# Shaping a minibinder against a PIR protein

The target is a PIR superfamily protein from Plasmodiidae, the family of the malaria parasites. Its site is largely helical, with a nonpolar stretch around Leu44, Leu47 and Phe48, aromatic side chains at Trp70 and Tyr71, and another helix running from Lys151 to Thr166. The binder has 65 residues in three helices.

Target sequence: MSTSIEGVENNADFKLKSEINSIEKELKNWFIKRRLNMELNYSLKQLFDNYNFVGLSINKSMDLKDKMLWYDMVNGKPEVEDTLSIDAKEYKADKYCNLWNASTTVDNPCRLVGSIYFRCLKNNYKLNQLDREHKCIHSFINFNNCRKALKLQQANNIKNSIIKQTTEDTTAKALFERRSALLDMLEGER

Starting binder: MSPFSRFFSKMRGFFSEILRRMRPRLSPREREILERLIDYLRDFERGRFTTESALEFVDLFVEVF

Computed backbone of the complex, before any changes:
């Protein structure tokens, strides 16, 4: 009789302890992942690193004028104004090429189409703006479509990572609460 | 201090410089967005962020950059 009752209690305790151990394993994995990922801060850092990769990582070598040209470039507004002298037009068009080449890497899917467009601007710096736009219209369209698609892809990837991290944290909170309840049950059944 | 506090502060400084130096060239919408991005970065710098504020920051960031 006593052994039978102890057998039932030991089996119930074993099931509770087994579930607690499973939860603790999942929470340990969550702690490891969270420490390595740094969660939301890391996702925002990746957004800034993509921006840094195009502009901020070279900011130490960029003066204010270069930063403003970079801002225009990434917003699809790289103009070489007709009011500029011929020498200033050449300098600005060449600067766009240099900034694009310096701010992109091999794994940027827009590297080639951007290089083609900015070289078209450089090669045609003497044309007025209307004629240059007509001359470079196809390369501009390819560049601008690639730029817009890349921005959307990067934003969606980062937003999905943020949502996933939030879901994992919510699951971990629920597991902490479940573990606390199971521990209370284990102590109260005595 | 957040381990990313210095990073967010550097980014906030950059956006503030764009807003201050380029104000005449920015549209009213671009100015508003940059000001909101700066406000979010100030909160992030202090470790005050939510999923909602982070998602909105990403949308605003992509709209301007």
């Amino acid at each position: 009789m006593s052994t039978s009752i102890e057998g039932v209690e030991n089996n119930a305790d074993f099931k509770l302890k087994s579930e607690i151990n499973s939860i603790e394993k999942e929470l340990k994995n969550w702690f490891i992942k969270r420490r390595l990922n740094m969660e939301l801060n890391y996702s925002l850092k990746q957004l800034f690193d993509n921006y840094n990769f195009v502009g901020l990582s070279i900011n130490k070598s960029m003066d204010l004028k270069d930063k403003m040209l970079w801002y225009d470039m990434v917003n699809g507004k790289p103009e070489v104004e007709d009011t500029l002298s011929i020498d200033a037009k050449e300098y600005k068009a060449d600067k766009y090429c240099n900034l694009w080449n310096a701010s992109t890497t091999v794994d940027n899917p827009c590297r080639l189409v951007g290089s083609i467009y900015f070289r078209c601007l450089k090669n045609n710096y003497k044309l007025n703006q209307l004629d240059r736009e007509h001359k470079c219209i196809h390369s501009f369209i390819n560049f601008n479509n690639c730029r817009k698609a890349l921005k959307l892809q990067q934003a969606n990837n980062i937003k999905n990572s943020i949502i996933k991290q939030t879901t994992e944290d919510t699951t971990a909170k629920a597991l902490f609460e479940r573990r606390s309840a199971l521990l209370d049950m284990l102590e109260g059944e005595r | 201090m957040s381990p990313f506090s210095r990073f967010f502060s550097k980014m906030r400084g950059f956006f503030s410089e764009i807003l201050r130096r380029m104000r005449p060239r920015l549209s009213p919408r671009e100015r508003e967005i940059l000001e909101r991005l700066i406000d979010y970065l100030r909160d992030f710098e202090r470790g005050r962020f939510t999923t909602e504020s982070a998602l909105e920051f990403v949308d605003l960031f992509v709209e301007v950059f």

All structures and outcomes here come from computation, so effects on binding are informed guesses rather than measurements.

## 1. F49L

Phe49, in a binder loop, rests against the target's Leu40. With leucine in its place, the design is a better predicted binder and becomes the best design so far. Leu49 keeps Leu40 and also reaches Asn41 and Leu44, suggesting that a branched side chain fits here more easily than a flat ring.

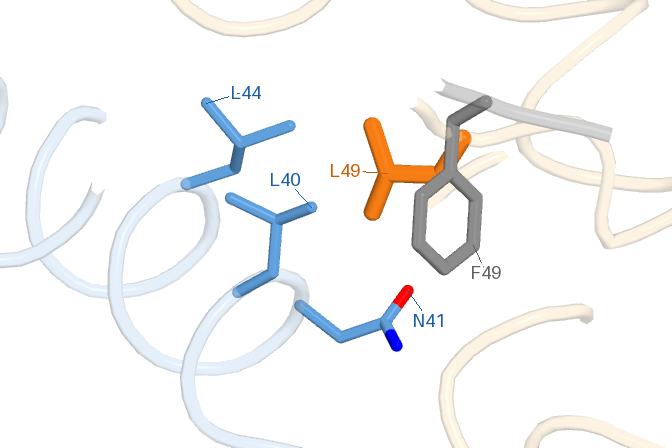
F49L beside target Leu40, Asn41 and Leu44, with the old side chain gray, the new one orange and target residues blue. In every panel, a dashed line is a polar contact in that particular model; a bond that most other predictions lack is treated as absent in the text.

## 2. F57L

Phe57, on the binder's third helix, lies against target Leu47 and Phe48. The same substitution here ranks worse, and phenylalanine stays. Leu57 retains only Phe48, so the ring is probably needed to span this nonpolar patch.

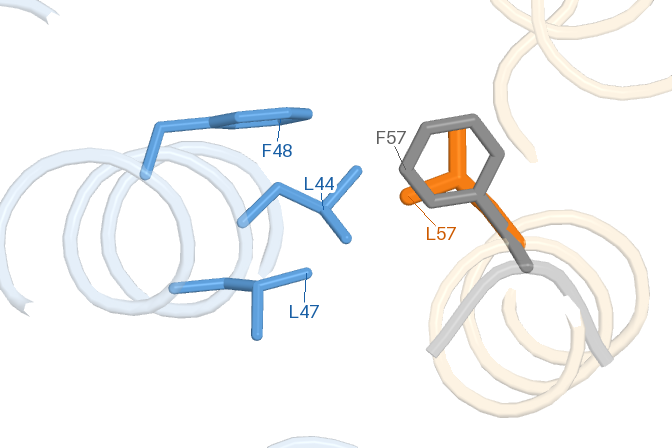
F57L with target Leu44, Leu47 and Phe48.

## 3. L26M and V62I

The binder's loop residue Leu26 grazes target Tyr71, while Val62, on the third helix, meets Lys151 and hydrogen-bonds to it through the backbone. Changing both leaves the ranking about level, and neither change is kept. Met26 sits more fully against Tyr71, and Ile62 leans onto Ala155 while preserving the hydrogen bond, without evident net benefit.

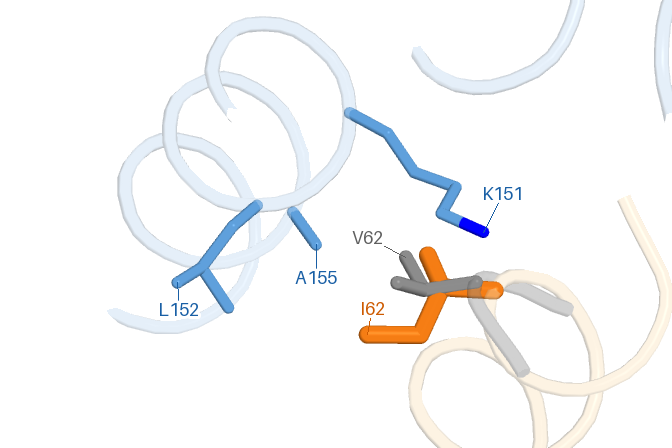
V62I with target Lys151, Leu152 and Ala155.

## 4. F7A and M22T

On the binder's first helix, Phe7 contacts target Lys45 and Phe48, and Met22 contacts Met68 and Tyr71. The variant with both shortened ranks lower and is set aside. Ala7 loses Phe48, and Thr22 hardly reaches its partners. Lost nonpolar contact is the likely cost, though either change could be responsible.

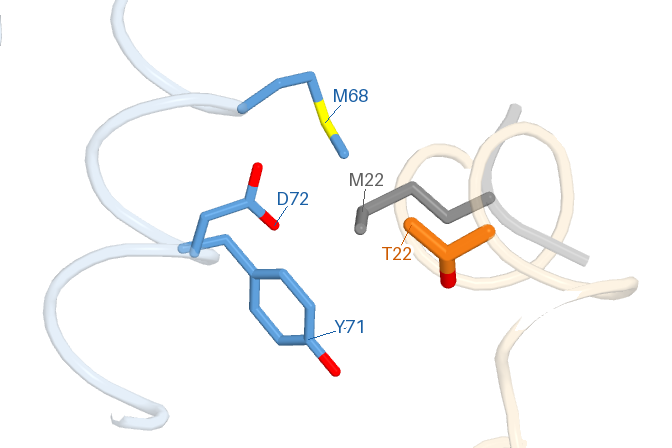
M22T with target Met68, Tyr71 and Asp72.

## 5. F8W

Phe8, also on the first helix, touches target Asn41 and Leu44. Tryptophan makes the design more likely to bind, by the model, and is carried forward. Trp8 hydrogen-bonds to Asn41 and covers Leu44, Lys45 and Phe48. Its broad ring, bearing an NH donor, seems suited to a spot where an amide borders nonpolar surface.

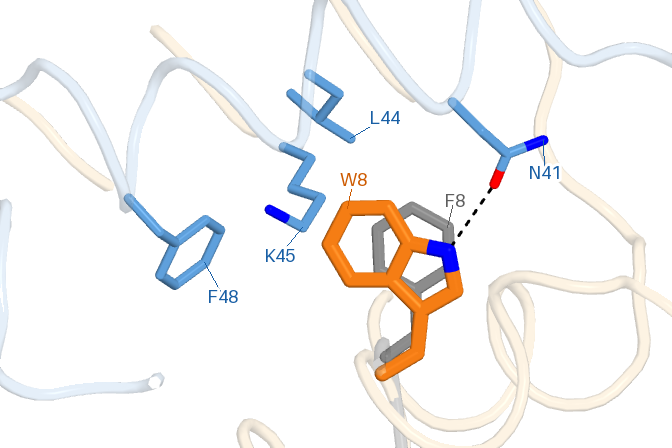
F8W with target Asn41, Leu44, Lys45 and Phe48.

## 6. V62A

The binder's Val62, with its side-chain contact and backbone bond to target Lys151, is trimmed to alanine. The ranking is essentially unchanged, so valine remains. Ala62 gives up the contact but keeps the bond, which suggests that the side chain contributes little.

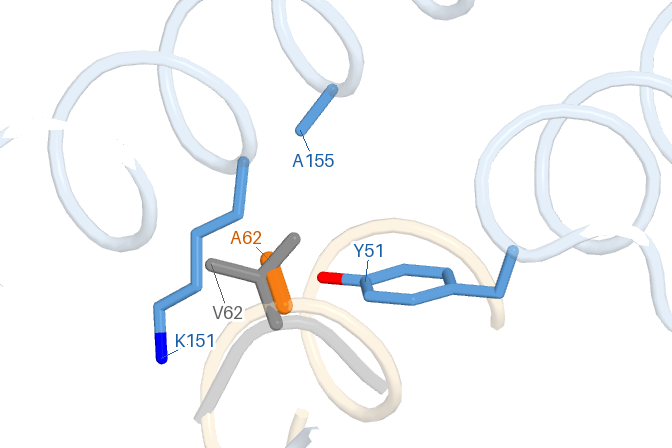
V62A with target Tyr51, Lys151 and Ala155.

## 7. T51A

Thr51, on the binder's third helix, touches target Leu40 and Ile162 and hydrogen-bonds to Thr166. The alanine variant ranks higher and is now the best design so far. Ala51 only brushes those residues, and the binder's Ala54 loses contact with Ile162, so the contacts do not explain the gain. Alanine's preference for helices may play a part.

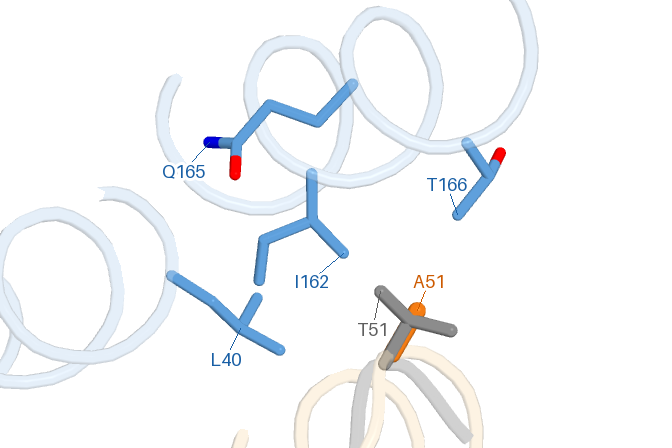
T51A with target Leu40, Ile162, Gln165 and Thr166.

## 8. R21Y and V62A

Arg21, on the binder's first helix, lies against target Leu64. It becomes tyrosine, while Val62, beside Lys151, again becomes alanine. The pair is superior by the score, and both changes are kept.

Tyr21 still meets Leu64, Ala62 holds the backbone bond, and the binder's Phe65 gains contact with target Phe53 and Val74. Since V62A alone made little difference, the gain may come from setting a ring against leucine in place of a charged chain. However, that test preceded T51A, and R21Y is never tried alone.

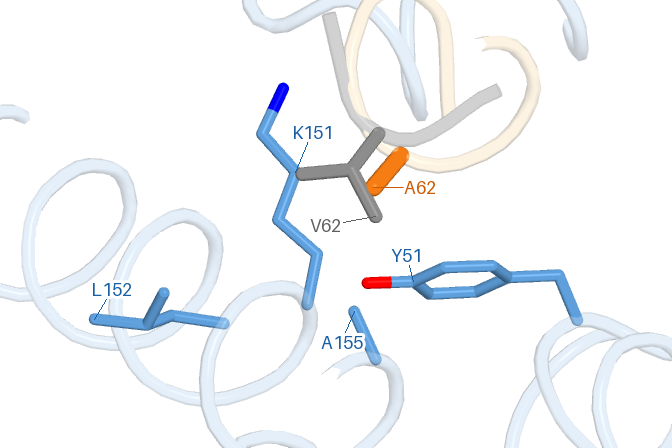
V62A with target Tyr51, Lys151, Leu152 and Ala155.

## 9. F65M

Phe65, the binder's last residue, sits among target Phe53, Trp70, Tyr71 and Val74. Methionine ranks about the same and is not adopted. Met65 keeps Trp70 and Val74 and trades the others for Tyr51, so a flexible nonpolar chain can apparently stand in for the ring.

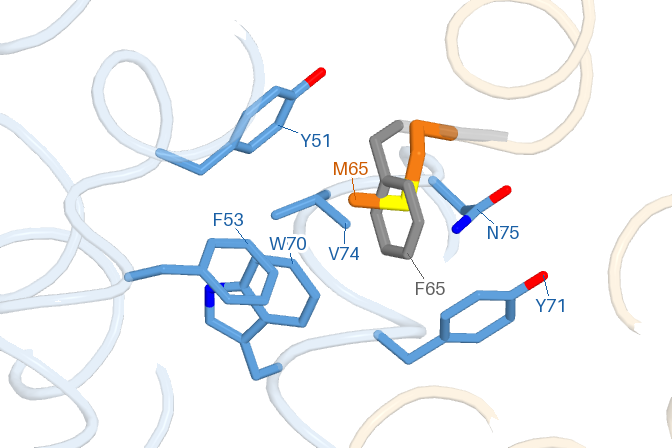
F65M with target Tyr51, Phe53, Trp70, Tyr71, Val74 and Asn75.

## 10. F14M

From the binder's first helix, Phe14 reaches target Phe53, Leu56, Ser57, Lys67 and Trp70. Methionine gives a comparable predicted binder, and Phe14 stays. Met14 preserves all but the Lys67 contact, implying that nonpolar bulk matters more here than aromaticity.

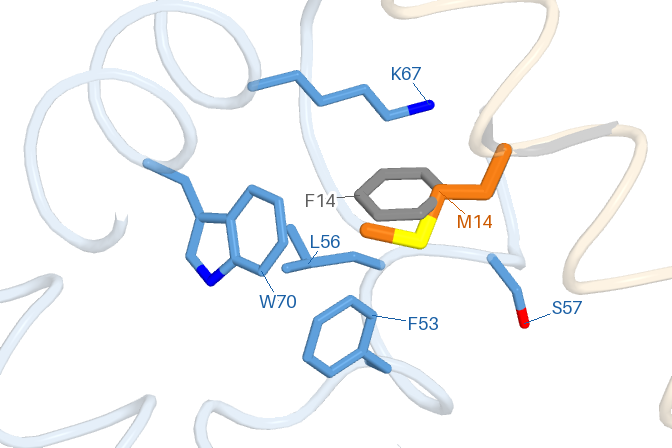
F14M with target Phe53, Leu56, Ser57, Lys67 and Trp70.

## 11. I18P

Ile18, one turn further along, presses against target Tyr71. Proline yields a far poorer predicted binder and is rejected. Pro18 makes no lasting target contact, and the binder's Trp8, Phe14 and Glu30 also lose interactions. Proline lacks the backbone NH that a helix relies on, so a distortion probably spreads along the interface.

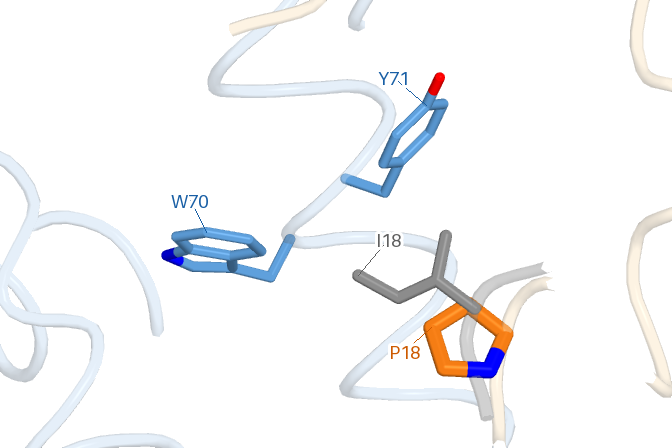
I18P with target Trp70 and Tyr71.

## 12. F44M

The binder's Phe44, on its second helix, touches the target's Leu44. Methionine scarcely moves the ranking, and the best design so far stands. Met44 makes the same contact, which seems not to require a ring.

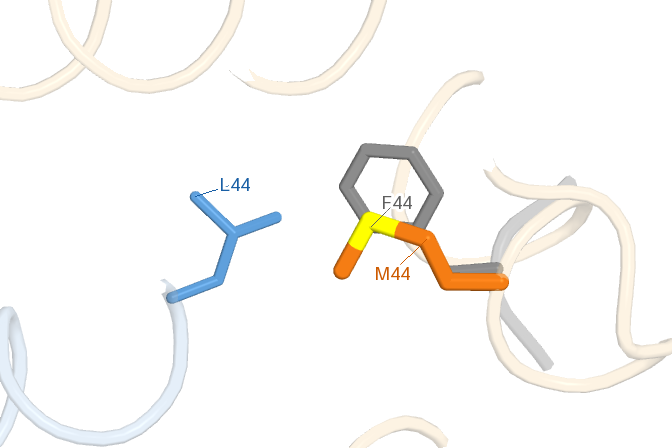
F44M with target Leu44.

## 13. F44L and L49R

The binder's Phe44, against target Leu44, now changes along with Leu49, which contacts Leu40 and Asn41 and makes a backbone hydrogen bond to Asn37. This combination is inferior by the score and is dropped. The new leucine keeps its partner, while Arg49 bonds to Asn37 and touches Leu40 but loses Asn41. A charge beside nonpolar surface may be the problem, though neither change is isolated.

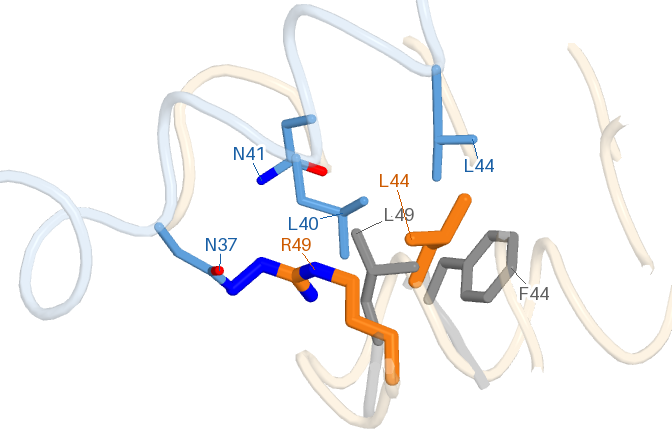
L49R and F44L with target Asn37, Leu40, Asn41 and Leu44.

## 14. A51D

The binder's Ala51 only skims target Leu40, Ile162 and Thr166. With aspartate, the design is less likely to bind, by the model, so alanine stays. Asp51 forms a salt bridge with Arg34, hydrogen-bonds to Thr166 and touches Ile162, but also approaches the like-charged Asp169. Repulsion and the cost of shedding water may outweigh the new bonds. Both polar residues tried here bond to Thr166, and both rank below alanine.

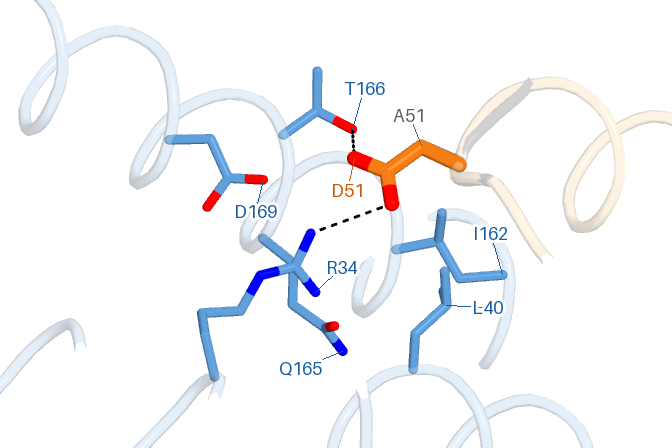
A51D with target Arg34, Leu40, Ile162, Gln165, Thr166 and Asp169.

## 15. W8Y and F61A

The binder's Trp8 bonds to target Asn41 and covers Leu44, Lys45 and Phe48, while Phe61, on the third helix, contacts Leu47, Phe48 and Phe53. Replacing both ranks far worse, and both originals stay. Tyr8 keeps Asn41 and Leu44, and Ala61 makes only a faint contact with Leu47. Each withdraws from Phe48, plausibly opening the center of the interface, but their shares cannot be separated.

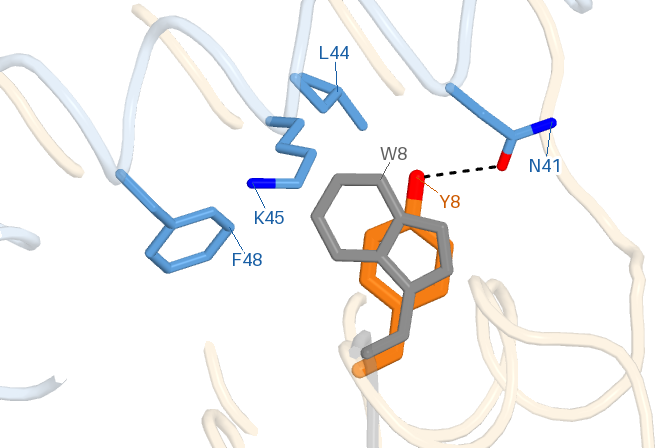
W8Y with target Asn41, Leu44, Lys45 and Phe48.

## 16. V58P

Val58, within the binder's third helix, fits against target Leu47, Ala155 and Lys159. The proline variant ranks much lower and is discarded. The model cannot place it reliably on the target, so no new contacts can be assigned. Proline probably disrupts the helix that presents Phe57 and Phe61.

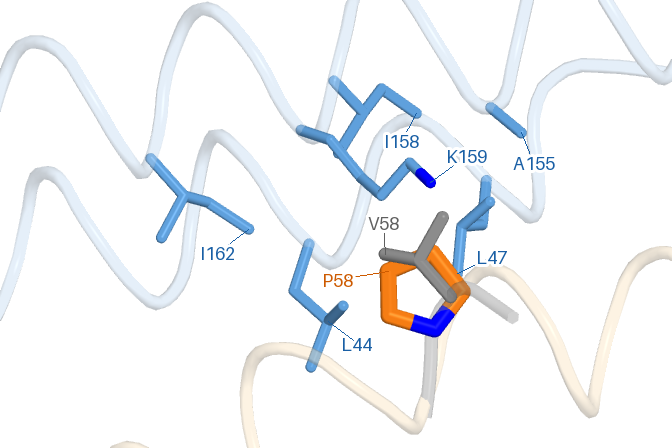
V58P, laid onto the earlier design's pose, with target Leu44, Leu47, Ala155, Ile158, Lys159 and Ile162.

## What the target asks of a binder

The best design overall comes from step 8 and carries F8W, R21Y, F49L, T51A and V62A. It ranks far better than the starting binder, and its interface is predicted with confidence.

Final binder: MSPFSRFWSKMRGFFSEILRYMRPRLSPREREILERLIDYLRDFERGRLTAESALEFVDLFAEVF

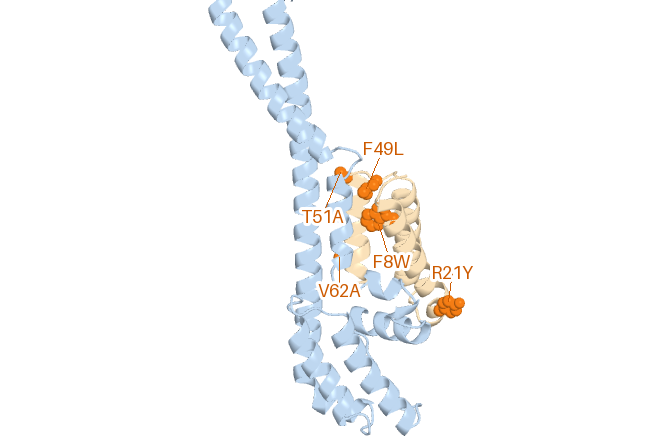
The whole final complex, with the target pale blue, the binder pale orange and side chains that differ from the start as orange spheres.

The predictions favor broad nonpolar coverage of target Leu44, Leu47, Phe48 and Phe53. On the binder, this means tryptophan at position 8, which also bonds to Asn41, phenylalanine at 57 and leucine at 49. Phe7 and Phe61 appear worth keeping, though each was changed only in a pair.

The binder's Ile18 and Met22 cover target Tyr71, and Tyr21 lies against Leu64. Its Glu17, Arg25 and Asp59 form modelled salt bridges with target Lys67, Asp72 and Lys159, although their value is untested. Binder positions 14, 44 and 65 accept phenylalanine or methionine, position 62 tolerates alanine, and position 51 does best with alanine among the residues tried.

The predictions argue against proline in the contacting helices, smaller side chains over target Phe48, an acidic residue near Asp169 and, less certainly, arginine at binder position 49.